# Mutating a minibinder against dTTP/UTP pyrophosphatase

The target was dTTP/UTP pyrophosphatase from Pseudomonadota.

Target sequence: MQAEDLKLILASTSPRRRELLGRFGLPFEVLGVEVEEVPRCGEAAEDYVRRVASDKSARGQSMAPSDAAVLAADTEVVLDGQIFGKPQGAEHAREMLGRLSGRTHEVLSAVSLRRGDCHWQALSVSRVRFRDLGLEEIDAYWASGEPADKAGAYAIQGRGELFVAELQGSFSGVMGLPLLETARLLRHLGLGTARLLAGAAP

Starting binder sequence: SARALRRFHLYNAFDEIDELKDDPNASLEIRPNPDGDGITLILTRRPGRSTIIIIVPVPNEDLEIVRRGLRRIR

Predicted starting complex, target first:
């Protein structure tokens, strides 16, 4: 049985994940999915982020053609075992960034790939150290609008990079889709590293 | 077909396990399926900072493939 051309579906409406996956030059379709994104009592952040990514790919698979490969992800900002969500307003952003100030936090990105009965997962853990932040610059950052819809109240790919003293890990993982880990999963679909490095074919 | 695709991935999983048999950070877990039809193989690898998990269900009809694969790995 010759496999058809790969039917790759990104089960996410995140513009950042669409852009990141697009860097591989593969055709794919976007599918919006809704899943419960609430940590369970006592659930470790690593388990939570993998569960949410898995739930998204499962929901996407239930809505997709039976032979489609469905990719999903989830990203969480974690300090002291606590998951930082999106800021609810200026005061909440100030509190969140104030807690991250001068410290190293983790950014966990899980990727889930499903095809047929098979399920592949990857987890990327990055450590991000912020320099000391002043209250005035936190408020200026909020006023820019950039942090409003971002976990941890910052975007490393944007002006939020001005807060970052050090990154150990995956820049794309902090953005929301770790490219190295995603490529490792795509190999199970027959897409080798050379194809992904070449990008869009003519 | 779903069956052919599952078998393809199952063979690929064993090739990967064989490559990782000396990796102290790799693990293989075998769980019975909830419905009683076979097992699920769970391979975990930790290359660098990454954790990769491969989850392959194996119905009873395919268990001989698993037995042969496990005998290769010693």

However plausible they look, all structures and binding effects here were computed, not measured.

## The binder's third strand and C-terminus

I52S rendered the binder less potent at binding the target, according to the prediction. In the starting design, I52 sat on the third strand and rested against target A122, R184 and L185. The mutant could not be placed reliably, so its contacts were unknown, but a small, polar serine probably left this largely nonpolar patch uncovered. The starting design remained the incumbent, the best so far.

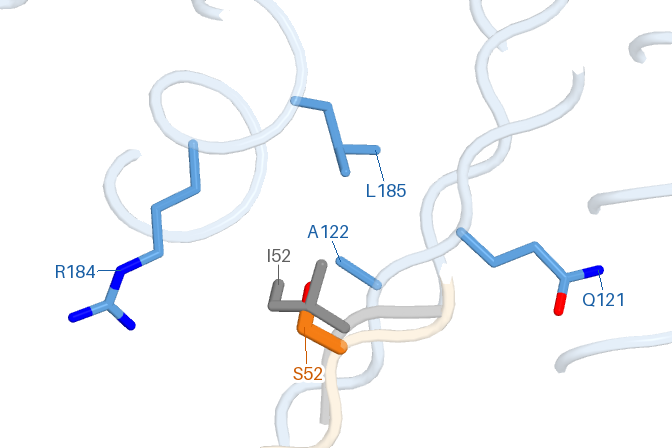
I52S laid onto the earlier design's pose near target Q121, A122, R184 and L185, with the old side chain gray, the new one orange and target residues blue. The close-ups each come from a single predicted structure, whose polar contacts are dashed; only those that persist from model to model count as bonds in the text.

The takeaway for P57R was that predicted binding held steady. The proline, farther along the same strand, lay against target D117. Arginine kept that contact and added a backbone-to-backbone hydrogen bond to D117. Elsewhere, binder R6 also packed against D117, while binder R45 came near the like-charged target R187. These gains and costs may have cancelled, and the mutation was not kept.

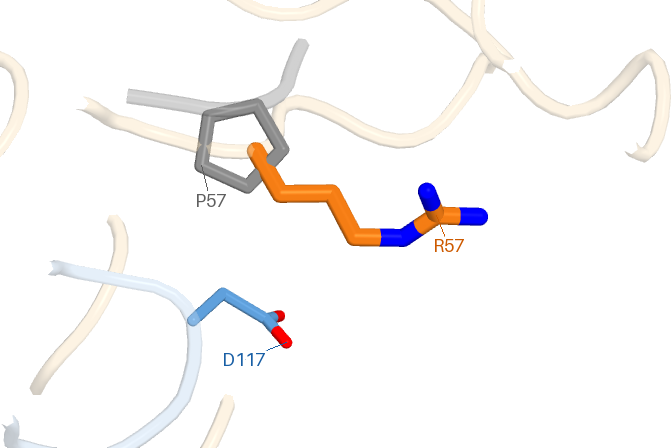
P57R beside target D117.

R74Q seemed to leave the computed affinity intact. Neither arginine nor glutamine made a lasting target contact from this position at the binder's C-terminus, which probably explained why removing the charge mattered so little. The incumbent stayed as it was.

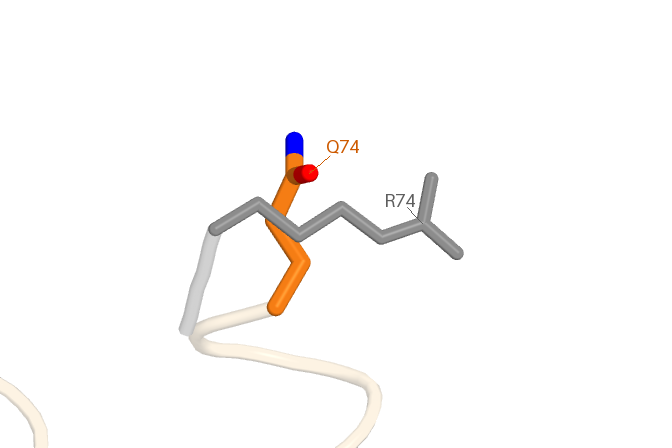
R74Q, with no target residue close enough to be drawn.

Under I54S, the modelled interface became stronger. The isoleucine, in the middle of the third strand, had leaned on target W120 and H188, whereas serine only grazed those two and H119. The salt bridge from binder R6 to target D117 disappeared as well. These losses did not explain the improvement, though a branched side chain may have been an awkward fit beside the target's rings. This mutant became the incumbent.

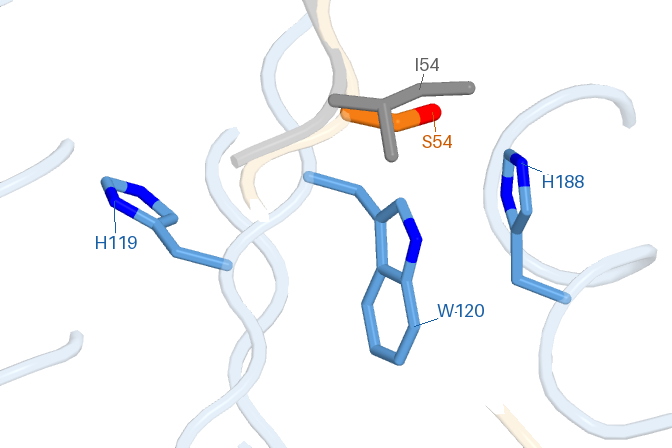
I54S with target H119, W120 and H188.

Our model suggested that V56R greatly hindered recognition of the target. Valine at this strand position packed against target C118. Arginine still did so and added a hydrogen bond to target H188, and the salt bridge between binder R6 and target D117 returned. The cost of fitting a long, charged side chain into a valine's space may have outweighed both additions. V56 was retained.

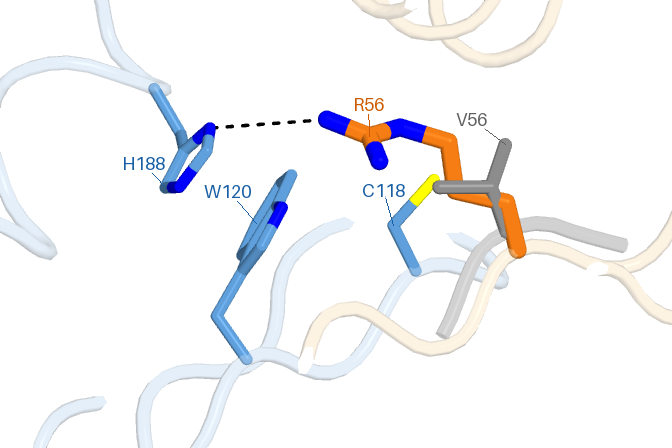
V56R with target C118, W120 and H188.

## The first helix and strand position 52

E16Q rendered the binder far less potent in predicted binding. On the first helix, E16 had only brushed target H188. Glutamine settled against target R187 and H188, while binder H9 reached target R115 and binder N12 formed a hydrogen bond to the H188 backbone. Nothing in these added contacts accounted for so large a drop, and the mutant was set aside.

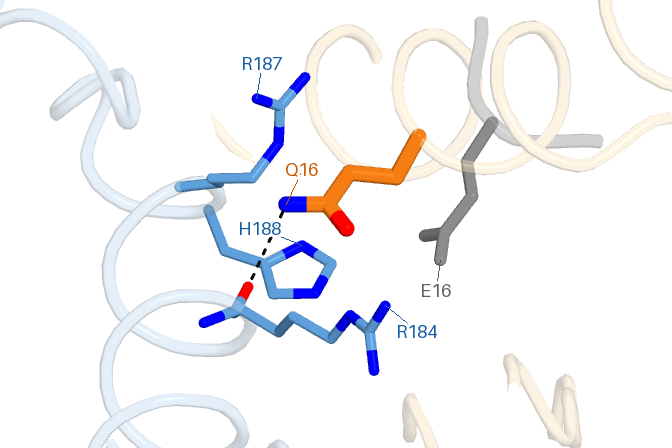
E16Q near target R184, R187 and H188.

For L5M, the takeaway was that computed binding hardly moved. Leucine, near the start of the helix, lay against target R115, and methionine did the same. One medium-sized hydrophobic side chain apparently served as well as the other, so the incumbent kept L5.

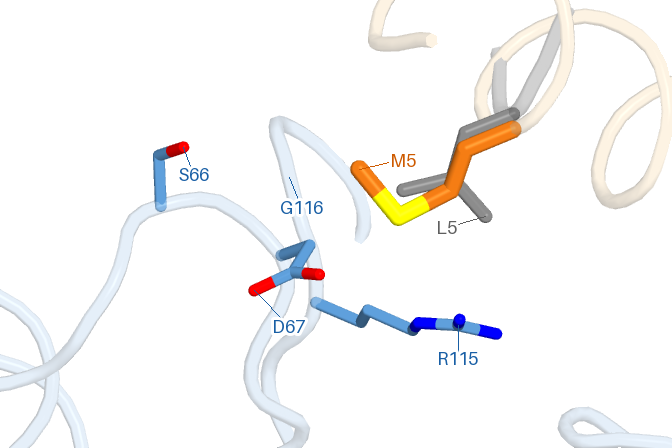
L5M with target S66, D67, R115 and G116.

E16K seemed to diminish predicted affinity sharply. The glutamate's glancing contact with target H188 gave way to an equally faint one between lysine and target R187. Binder R49 also lost touch with target G169, and binder V56 with target C118. A positive charge beside an arginine could have been unfavorable, although that would not explain the drop with neutral glutamine. The incumbent still carried only I54S.

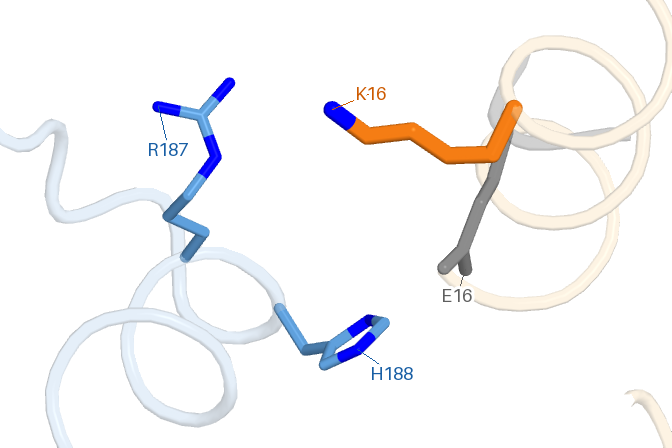
E16K near target R187 and H188.

Under I52F, the interface was predicted to grow stronger. Phenylalanine kept this strand position's contacts with target A122, R184 and L185 and extended them to E181. Target R184 meanwhile lost its packing with binder P47 and its hydrogen bond with binder S50. With serine ranked below isoleucine and phenylalanine above it, this patch appeared to reward nonpolar bulk, which can cover the carbon-rich stems of glutamate and arginine as well as alanine and leucine. I52F joined I54S in the incumbent.

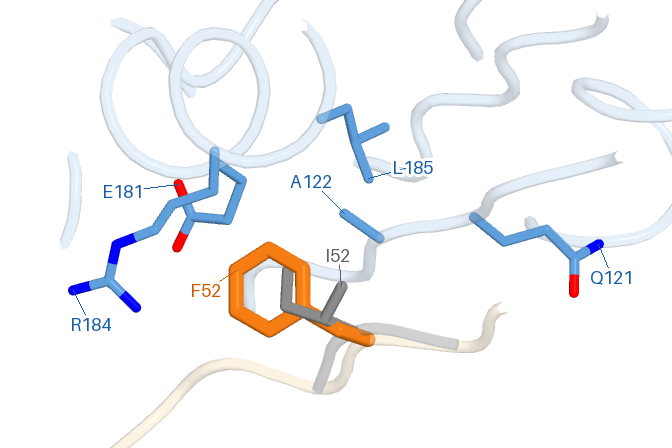
I52F with target Q121, A122, E181, R184 and L185.

## The helix face and the paired strands

The model suggested that H9F hindered recognition of the target. From the first helix, histidine had packed against target C118 and W120 and made a hydrogen bond to the backbone of target H188. Phenylalanine preserved the packing and also touched target R115, but its ring had no polar atom to supply the hydrogen bond. That loss was a likely cause of the drop, and H9 stayed.

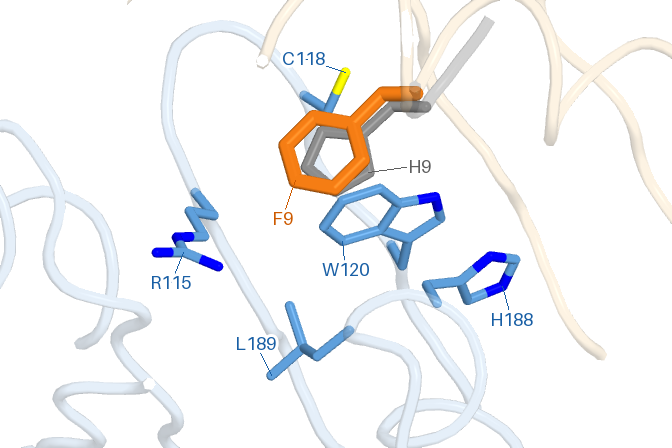
H9F among target R115, C118, W120, H188 and L189.

E16L rendered the binder more potent at binding the target in the predictions. Glutamate had skimmed target H188, and leucine made no persistent target contact at all. The main changes came farther along the helix: binder F8 now packed against target R115, C118 and W120, binder L5 let go of R115, and binder H9 lost both W120 and its hydrogen bond to the H188 backbone.

Leucine favors helices and may have helped this one settle differently, making the benefit indirect. Removing the negative charge could not have been enough, since glutamine and lysine had removed it too. E16L was carried forward with I52F and I54S.

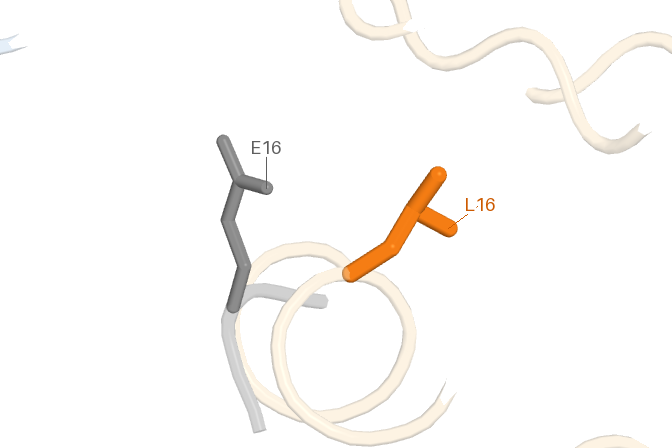
E16L, with the old binder laid onto the new pose and no target residue near enough to be drawn.

The takeaway for I55T was that expected binding stayed about level. Both residues lay against target H119 and formed a backbone-to-backbone hydrogen bond with it. Threonine, like isoleucine, branches at the beta carbon and suits a strand, so the pairing probably had little reason to change. The incumbent kept I55.

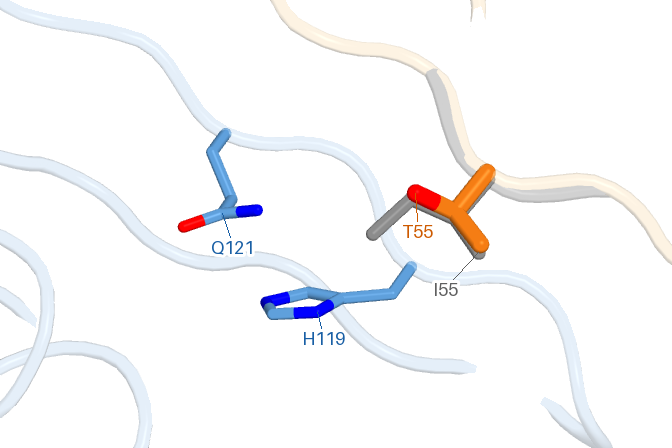
I55T beside target H119 and Q121.

N12F seemed to reduce the modelled affinity by a wide margin. Asparagine on the helix had rested against target W120, but phenylalanine lay against target R187 and H188 instead. Binder F8 lost target R115, C118 and W120, while binder L5 and H9 recovered the contacts they had made before E16L. The bulky ring may therefore have pushed the helix out of its more favorable seating. The mutation was dropped.

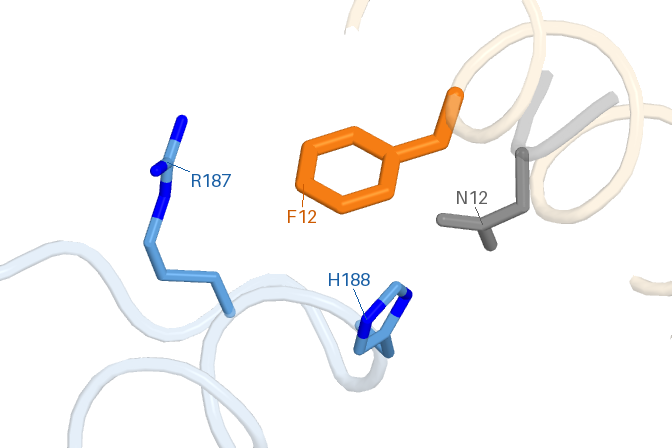
N12F near target R187 and H188, with the old binder laid onto the new pose.

Under H9L, the computed interface became much weaker. In this incumbent, H9 touched target D117 and C118 and hydrogen-bonded to the D117 backbone. Leucine contacted C118 and W120 without that bond. Binder F8 also lost C118, although binder R49 regained target G169. Both nonpolar replacements for H9 had thus removed a hydrogen bond to the target backbone, suggesting that packing alone was insufficient here. The incumbent was unchanged.

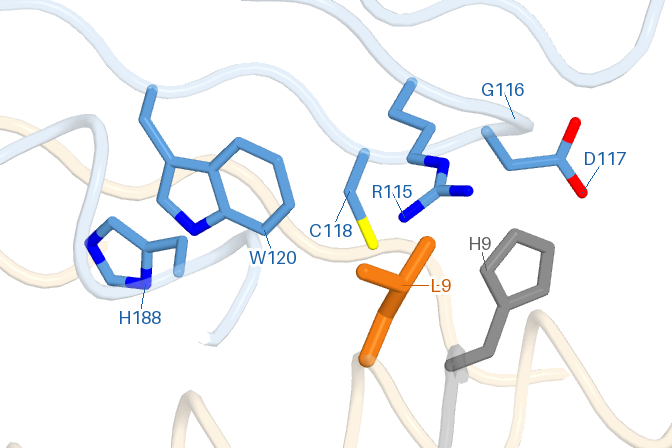
H9L among target R115, G116, D117, C118, W120 and H188.

Our model suggested that L5Q had little effect on recognition of the target. By now, L5 only grazed target S66, R115 and G116, and glutamine had no consistent partner. Binder H9 traded its bond to the target D117 backbone for another hydrogen bond with that residue and left target C118, which binder N12 picked up. Binder D15 gained a hydrogen bond to target H188, and binder F8 lost target W120. These exchanges apparently evened out, and the mutation was not kept.

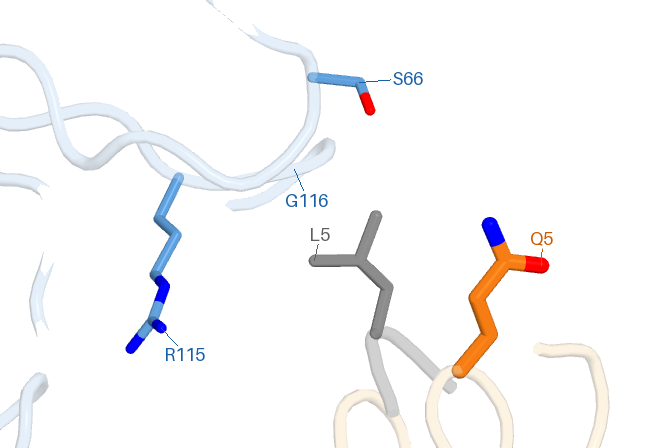
L5Q near target S66, R115 and G116.

## The interface as a whole

The best design combined E16L, I52F and I54S. It was predicted to bind far better than the starting design, and its interface was modelled with confidence.

Final binder sequence: SARALRRFHLYNAFDLIDELKDDPNASLEIRPNPDGDGITLILTRRPGRSTFISIVPVPNEDLEIVRRGLRRIR

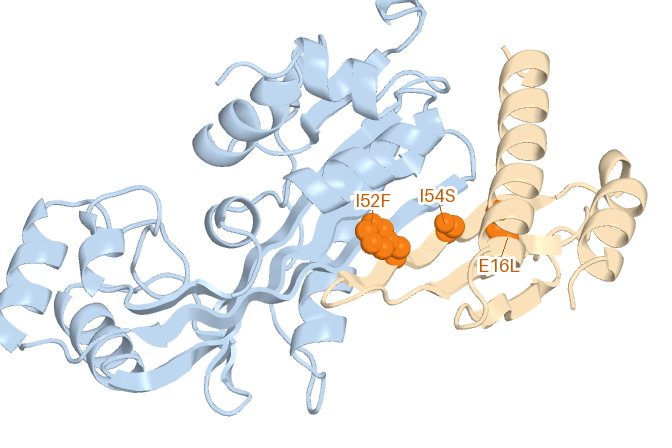
The whole final complex, with the target pale blue, the binder pale orange and the side chains that differ from the start shown as orange spheres.

The predictions favored a binder that paired its strand with the target's, through backbone hydrogen bonds from binder T51, I53 and I55 to target L123, Q121 and H119, respectively. Along that strand, they preferred a large aromatic residue at 52 against target A122, E181, R184 and L185, a small serine over isoleucine at 54, and a compact valine over arginine at 56.

On the binder's helix, the favored arrangement placed the F8 ring against target R115, C118, W120 and L189, a hydrogen-bonding histidine at 9, and a modest asparagine at 12 beside target W120. Leucine did best at 16 despite lacking a steady target contact. Binder positions 5, 55, 57 and 74 tolerated the replacements tried.

The predictions argued against serine at binder position 52, arginine at 56, nonpolar replacements at 9, a bulky ring at 12, and glutamine or lysine at 16. Several of those mutants gained contacts while losing predicted affinity, so an added contact was not in itself a reason to keep a mutation.